The target is a putative hemerythrin-like metal-binding domain-containing protein from Alphaproteobacteria.

Target sequence: MTRLKWKDEYSVGDGEIDRQHQNLFSLIDRLEDHDLDASALAITFDKLDLYVGEHFADEEEKLIACNYDDLDAHIRQHNEFRDWLNTAKESFKSANEANMSIGSNVHDFLRDWLLSHILTADQAYKDWINK

Starting nanobody, numbered sequentially along the chain: EVQLVESGGGLVQPGGSLRLSCTASGMISGILAIGWYRQAPGNQRELAATIIPGNFLFYADSVKGRFTISRDKNTVYLQMNSLKPEDTAVYYCHLRLRRGDREVADYWGQGTQVTVSS

A model of the two together, with the target as the first chain:
């Protein structure tokens, strides 16, 4: 069992961004549900991809609006994840793969990445967006 | 300056086994995928198996259960069991690297021939 319990320290002080972070963890948690068949797993992966893209865009827009001084470094981390996710989607489509064992490993990897990103890169902008 | 060195191809009877290996050398940083594609004569190059970060293994349906991909650092292996004539192809090592922001590069080996024939 690896579901993330939200903690106050994960907050970046913005209610909308915090809600989006919580929604992302919920989507990631679904990848560990072994009740998913191949079709449901593919749908979950597509939903995650779409939501990540929208979340990064919203977050970057807020950082642009407040002239966050480390914006370029933040975007680079987002793009590293986008590039990984695009490769994963291409590999999934090419393999026509419904490998249920992937769900658990994907869950741990994505949760760890997102949590690390929130606790480091996102905390760094906290005072900028909450001025 | 990235080089991919493949080995392990050859001629084998149906039902036989082969193990391919590929070692990547040079400036290897930011691996997004390492694995194997194959191309039979007259066909498009198609995925056989690949590994992406997080140890996610992807297999084409046609090889699932018969092929096993594994990785040790910059070396990737493909164990091919229960080989069939339709597995006859040139097998290419594939490496995708993240070179910068939204900048990815794909590298290919020269290919190694696998022939499954009675």
């Amino acid at each position: 069992m690896t579901r993330l319990k939200w903690k106050d320290e994960y907050s970046v002080g913005d209610g909308e961004i915090d809600r989006q972070h919580q929604n992302l963890f919920s989507l990631i948690d679904r990848l560990e549900d072994h009740d998913l068949d191949a079709s449901a797993l593919a749908i979950t992966f597509d939903k995650l991809d779409l939501y990540v893209g929208e979340h990064f865009a919203d977050e970057e827009e807020k950082l642009i609006a407040c002239n966050y001084d480390d914006l370029d470094a933040h975007i680079r981390q987002h793009n590293e994840f986008r590039d990984w996710l695009n490769t994963a989607k291409e590999s999934f489509k090419s393999a026509n793969e419904a490998n249920m064992s992937i769900g658990s490993n994907v869950h741990d990897f994505l949760r760890d990445w997102l949590l690390s990103h929130i606790l480091t890169a996102d905390q760094a902008y906290k005072d900028w967006i909450n001025k | 300056e990235v080089q991919l060195v493949e080995s392990g191809g050859g001629l084998v009877q149906p039902g036989g086994s082969l193990r391919l290996s590929c070692t990547a050398s040079g400036m290897i940083s930011g691996i997004l995928a390492i694995g194997w594609y194959r191309q039979a004569p007259g066909n498009q190059r198609e995925l056989a198996a690949t590994i992406i970060p997080g140890n996610f293994l992807f297999y084409a349906d046609s090889v699932k259960g018969r092929f096993t991909i594994s990785r040790d650092k910059n070396t990737v292996y493909l164990q091919m069991n229960s080989l069939k004539p339709e597995d006859t192809a040139v097998y290419y090592c594939h490496l995708r690297l993240r070179r910068g922001d939204r900048e990815v590069a794909d590298y290919w080996g020269q290919g190694t021939q696998v022939t499954v024939s009675s």

Every effect described here rests on a model's assessment of a predicted interface, so structures and outcomes alike are computed rather than measured.

## Variant 1

The binder's Asn55, in CDR2, makes no consistent contact with the target. What does Asn55Ser do?

Predicted binding is about the same. Serine makes no lasting contact either, which probably explains the indifference. The starting nanobody remains the template, the best design so far, from which the next variant is made.

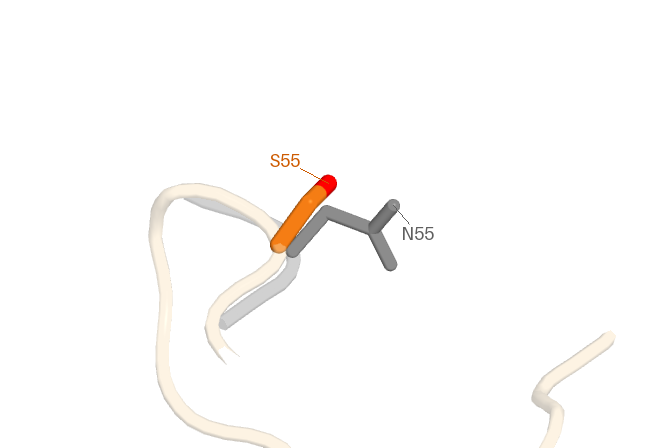
Asn55Ser, with the old side chain in gray and the new in orange; target residues, blue in close-ups, are too distant to appear here. Dashes in these pictures mark polar contacts in a single prediction; the text counts only contacts that most of the models share.

## Variant 2

Pro53 in CDR2 rests against the target's Trp84 and forms a backbone hydrogen bond with it. How does Pro53Lys fare?

Predicted binding is stronger, and Lys53 enters the template. It keeps both interactions with Trp84, while the binder's Ile52 gains contact with target Thr87 and Ser91 and its Phe56 loses target Ile102. Removing proline's rigid ring may let the loop settle more favorably.

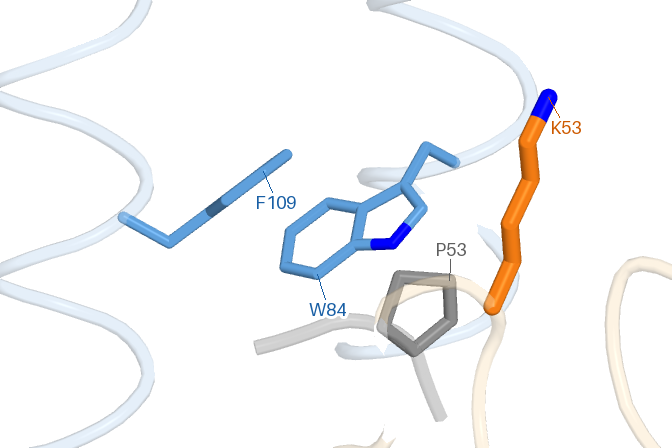
Pro53Lys beside the target's Trp84 and Phe109.

## Variant 3

Leu32 in CDR1 lies against the target's Asp83, Trp84 and Thr87. What follows from Leu32Thr?

Predicted binding is much weaker, and the template keeps leucine. The variant cannot be placed reliably on the target, so its contacts are unknown. Threonine, shorter and more polar, probably covers this patch poorly.

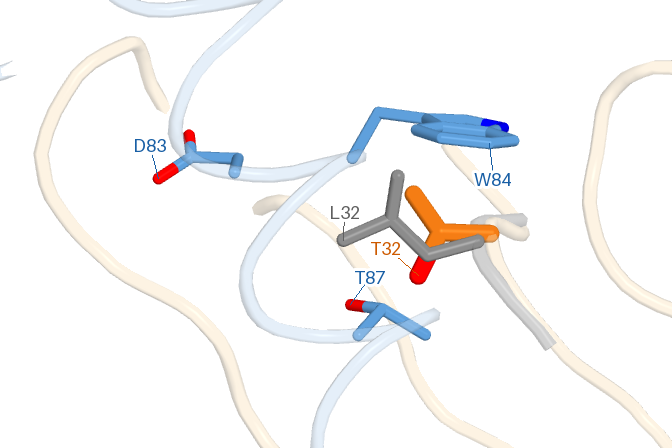
Leu32Thr overlaid on the template's pose, with target Asp83, Trp84 and Thr87.

## Variant 4

Phe58 in CDR2 touches the target's Ser91, Phe92 and Ile102. Arg102 in CDR3 meets target Asn79 and forms a salt bridge and backbone hydrogen bond with Asp83, close to the like-charged Arg82. What is the effect of Phe58Leu/Arg102Tyr?

The pair leaves predicted binding essentially level and is not adopted. Leu58 reaches the same three residues, suggesting that an aromatic ring is unnecessary. Tyr102 only grazes Asn79, so relief from repulsion by Arg82 may offset the lost bonds.

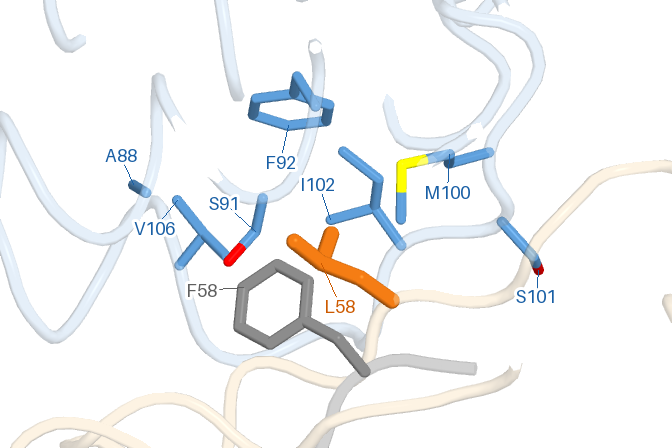
Phe58Leu among target residues including Ser91, Phe92 and Ile102.

## Variant 5

Val104 in CDR3 sits against the target's Asp83. How does Val104Lys compare?

It is predicted to bind more weakly, so valine stays. Lys104 still touches Asp83 but forms no salt bridge. Bringing a charge to the interface without pairing it may cost more than it returns.

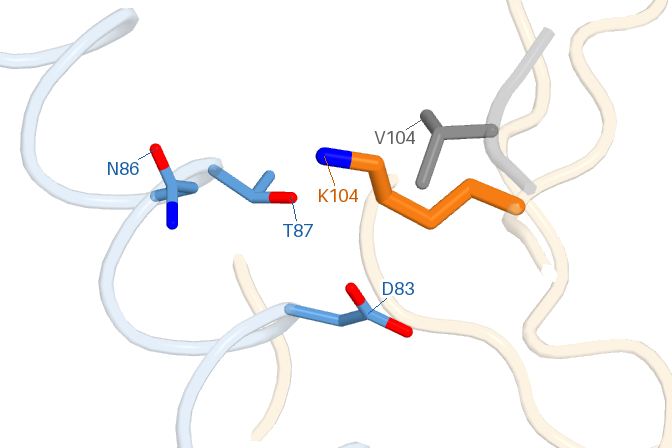
Val104Lys near the target's Asp83, Asn86 and Thr87.

## Variant 6

The binder's Arg102 pairs with target Asp83, touches Asn79 and lies near Arg82. What happens with Arg102Lys?

There is no appreciable change in predicted binding, and the template stands. Lys102 merely brushes Asn79, without arginine's bonds to Asp83. Those bonds seem to bring little net benefit, perhaps because they hold a positive charge near Arg82.

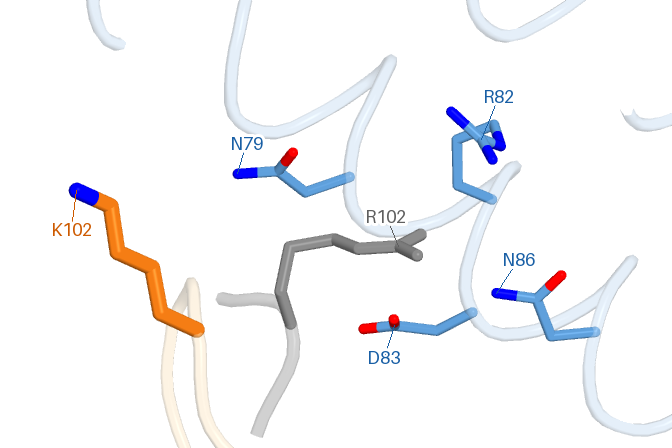
Arg102Lys with the target's Asn79, Arg82, Asp83 and Asn86.

## Variant 7

The binder's Phe58 still meets target Ser91, Phe92 and Ile102, and its Arg102 meets Asn79 and Asp83. What comes of Phe58Gly/Arg102Leu?

Predicted binding becomes far weaker, and both substitutions are dropped. Gly58 has no stable contact, and Leu102 scarcely reaches Asn79. Since other replacements of Arg102 are tolerated, losing the hydrophobic side chain at 58 is the likelier cause, though it is not tested alone.

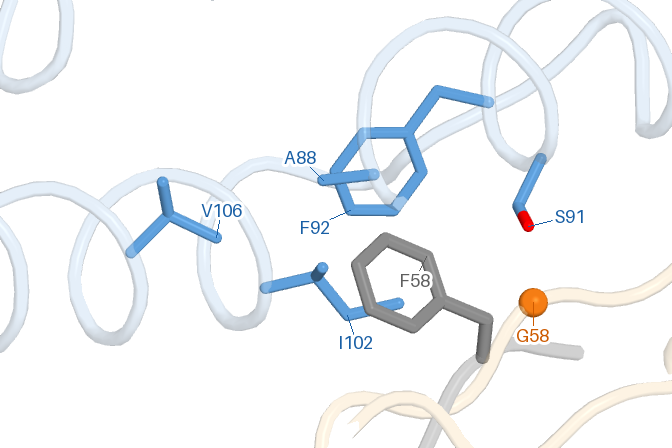
Phe58Gly with target residues including Ser91, Phe92 and Ile102.

## Variant 8

Phe56 in CDR2 contacts the target's Trp84, Asn105 and Phe109. What does Phe56Pro do?

It gives stronger predicted binding and joins the template. Pro56 lies against target Asn105 and Val106, and the binder's Phe58 also gains Val106, although its Ile52 loses target Ser91. Proline may favor a loop shape that matters more than the aromatic ring's contacts.

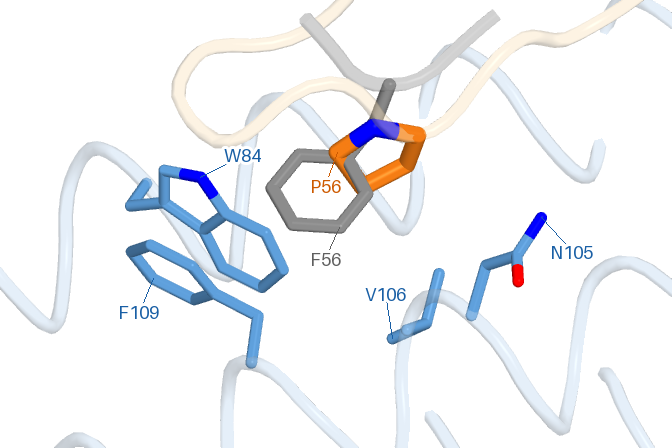
Phe56Pro beside the target's Trp84, Asn105, Val106 and Phe109.

## Variant 9

In CDR3, Arg96 hydrogen-bonds to target Thr87 and forms a salt bridge with Glu90, while Arg98 touches target Glu80 and forms another with Asp83. How does Arg96Phe/Arg98Lys fare?

Binding is predicted to be much weaker, so both arginines stay. No dependable bound arrangement emerges. Phenylalanine cannot pair with Glu90, and lysine lacks arginine's broad hydrogen-bonding group, so either substitution or both could be responsible.

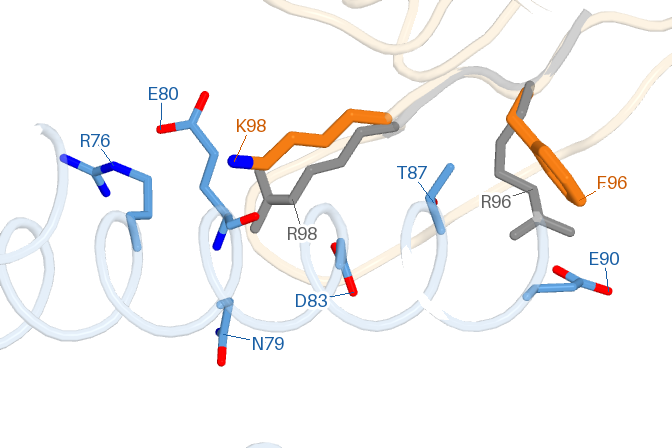
Arg96Phe/Arg98Lys overlaid on the template's pose, near target Glu80, Asp83, Thr87 and Glu90.

## Variant 10

Tyr59 in CDR2 lightly touches the target's Ala95 and Asn99. What is the result of Tyr59Phe?

Predicted binding holds steady, and tyrosine is retained. Phe59 still skims Ala95, so the hydroxyl group appears to contribute little at this edge of the interface.

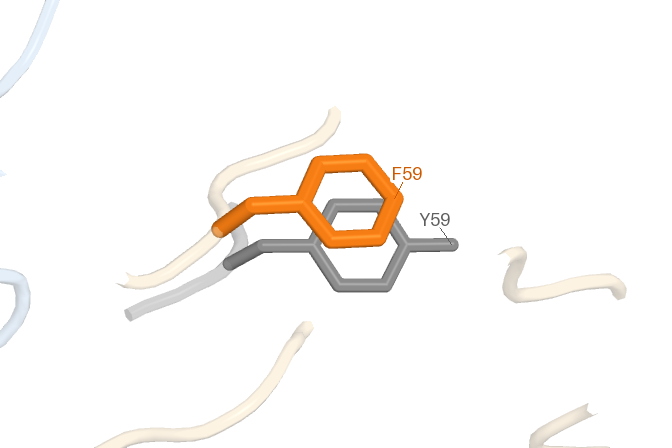
Tyr59Phe, with no target residue near enough to be drawn.

## Variant 11

The binder's Arg98 engages target Glu80 and Asp83, while its Asp101 only just reaches target Arg76 and Asn79. What follows from Arg98Lys/Asp101Glu?

Much weaker predicted binding follows, and the template is unchanged. Although both charges are preserved, the binder has no reliable placement. Arg98Lys is shared with variant 9, which suggests that this acidic patch needs arginine's reach and geometry, but neither variant isolates it.

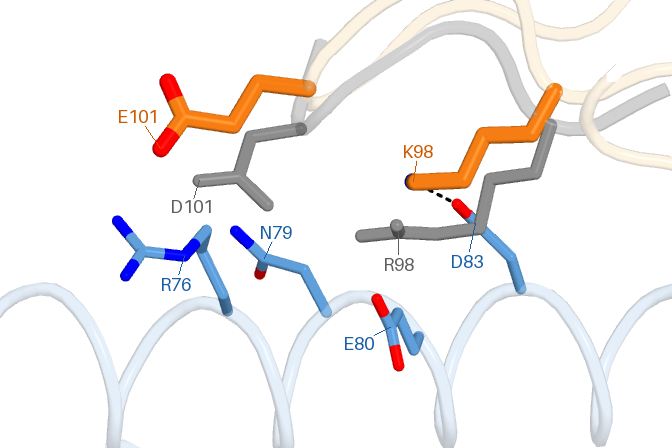
Arg98Lys/Asp101Glu with the target's Arg76, Asn79, Glu80 and Asp83.

## Variant 12

In the current template, Leu32 rests on the target's Asp83 and Trp84. How does Leu32Asn compare?

This variant is predicted to bind far more weakly and is set aside. Its position on the target is too uncertain to assign contacts. Asparagine is close to leucine in size but polar, so together with Leu32Thr it points to a need for nonpolar bulk beside Trp84.

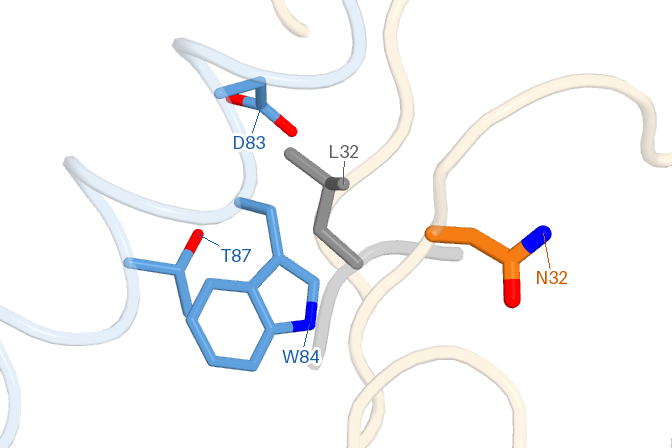
Leu32Asn near the target's Asp83, Trp84 and Thr87.

## Variant 13

The binder's Phe58 now contacts target Ser91, Phe92, Ile102 and Val106. What happens with Phe58Trp?

Predicted binding is far weaker, and tryptophan is not kept. The model finds no convincing way to seat the binder. The larger double ring probably overfills the space among these residues.

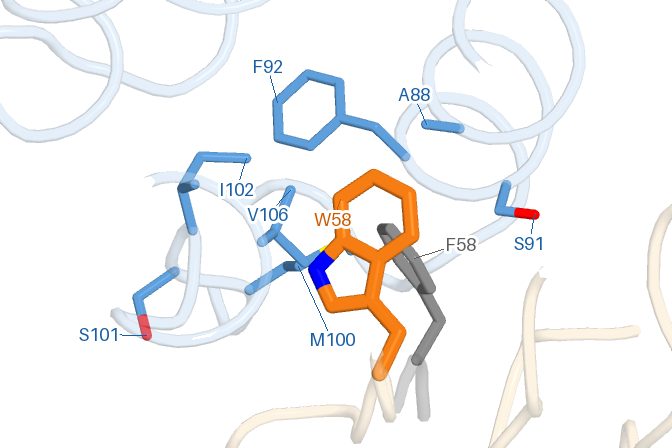
Phe58Trp among target residues including Ser91, Phe92, Ile102 and Val106.

## Variant 14

In CDR2, Ile52 touches target Trp84 and Thr87, and Phe58 touches target Ser91, Phe92, Ile102 and Val106. What is the effect of Ile52Leu/Phe58Leu?

Together they make predicted binding stronger, and both enter the template. Leu52 meets target Trp84 and Ala88, while Leu58 retains only Val106. Elsewhere, the binder's Leu32 regains target Thr87, and its framework reaches target Ser94 through Tyr37 and a backbone-to-backbone hydrogen bond from Leu47. The leucines may let the binder sit closer, but neither can be credited alone.

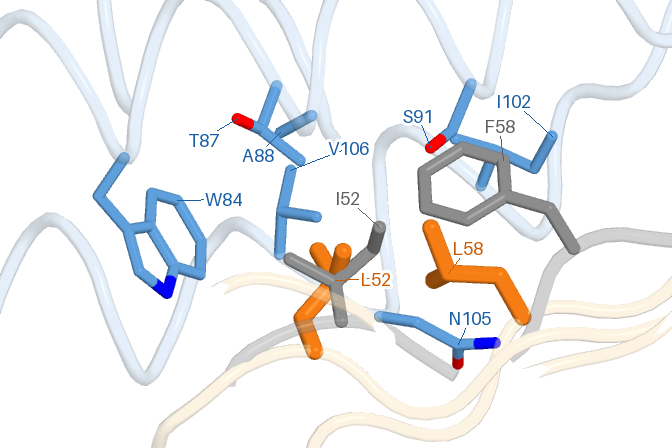
Ile52Leu/Phe58Leu with target residues including Trp84, Ala88 and Val106.

## Variant 15

The binder's Leu57 grazes target Asn105, and its Val104 now lacks any consistent contact. What does Leu57Ile/Val104Ile do?

Predicted binding is stronger, and the template takes both substitutions. Ile57 makes a backbone hydrogen bond to Asn105, and Ile104 rests against target Asp83. The binder's Asp61 and Ser62 also gain backbone hydrogen bonds to target Glu97. Branching near the backbone may steady position 57, and extra bulk may help at 104, though their contributions cannot be separated.

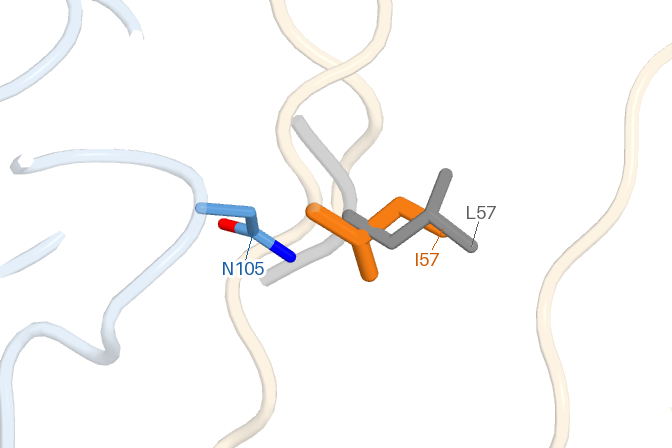
Leu57Ile beside the target's Asn105.

## Variant 16

The binder's Arg96 lies against target Thr87, hydrogen-bonds to it and forms a salt bridge with Glu90. How does Arg96Lys fare?

The result is weaker predicted binding, so arginine remains. Lys96 keeps the salt bridge and touches Thr87 but loses that hydrogen bond. Among other shifts, the bond from binder Ile57 to target Asn105 disappears. Arginine probably suits this site because it can bond to Thr87 and Glu90 at once.

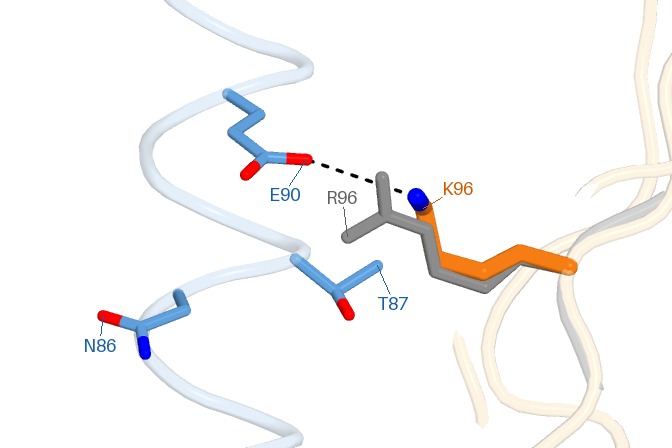
Arg96Lys with the target's Asn86, Thr87 and Glu90.

## The final design and the target's preferences

The best design is variant 15, which carries Ile52Leu/Pro53Lys/Phe56Pro/Leu57Ile/Phe58Leu/Val104Ile. Its predicted binding is far stronger than the starting nanobody's, and its interface is modelled with confidence.

Final sequence: EVQLVESGGGLVQPGGSLRLSCTASGMISGILAIGWYRQAPGNQRELAATILKGNPILYADSVKGRFTISRDKNTVYLQMNSLKPEDTAVYYCHLRLRRGDREIADYWGQGTQVTVSS

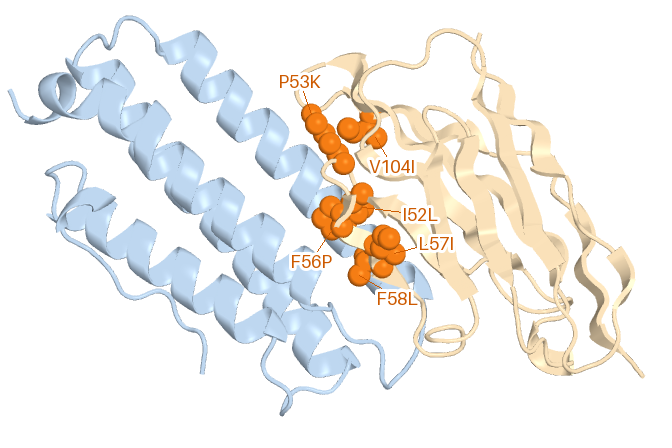
The final complex, with the target in pale blue, the binder in pale orange and the substituted side chains as orange spheres.

The predictions favor medium-sized nonpolar side chains on the target's hydrophobic surface. In the final model, binder Leu32 and Leu52 cover target Trp84, and binder Leu58 meets Ser91, Phe92, Met100 and Ile102. Proline suits binder position 56, against target Asn105, Val106 and Phe109. Lysine suits 53, where it also forms a salt bridge with target Glu80. Backbone hydrogen bonds to target Ser94, Glu97 and Asn105 extend the interface, and the isoleucines at binder positions 57 and 104 are favored as a pair.

Along the target's acidic stretch of Glu80, Asp83 and Glu90, the predictions favor arginine at binder position 96 and probably at 98, while positions 55, 59 and 102 tolerate some change. They disfavor small polar residues at 32, tryptophan and probably glycine at 58, and lysine at 96, at 104 and probably at 98.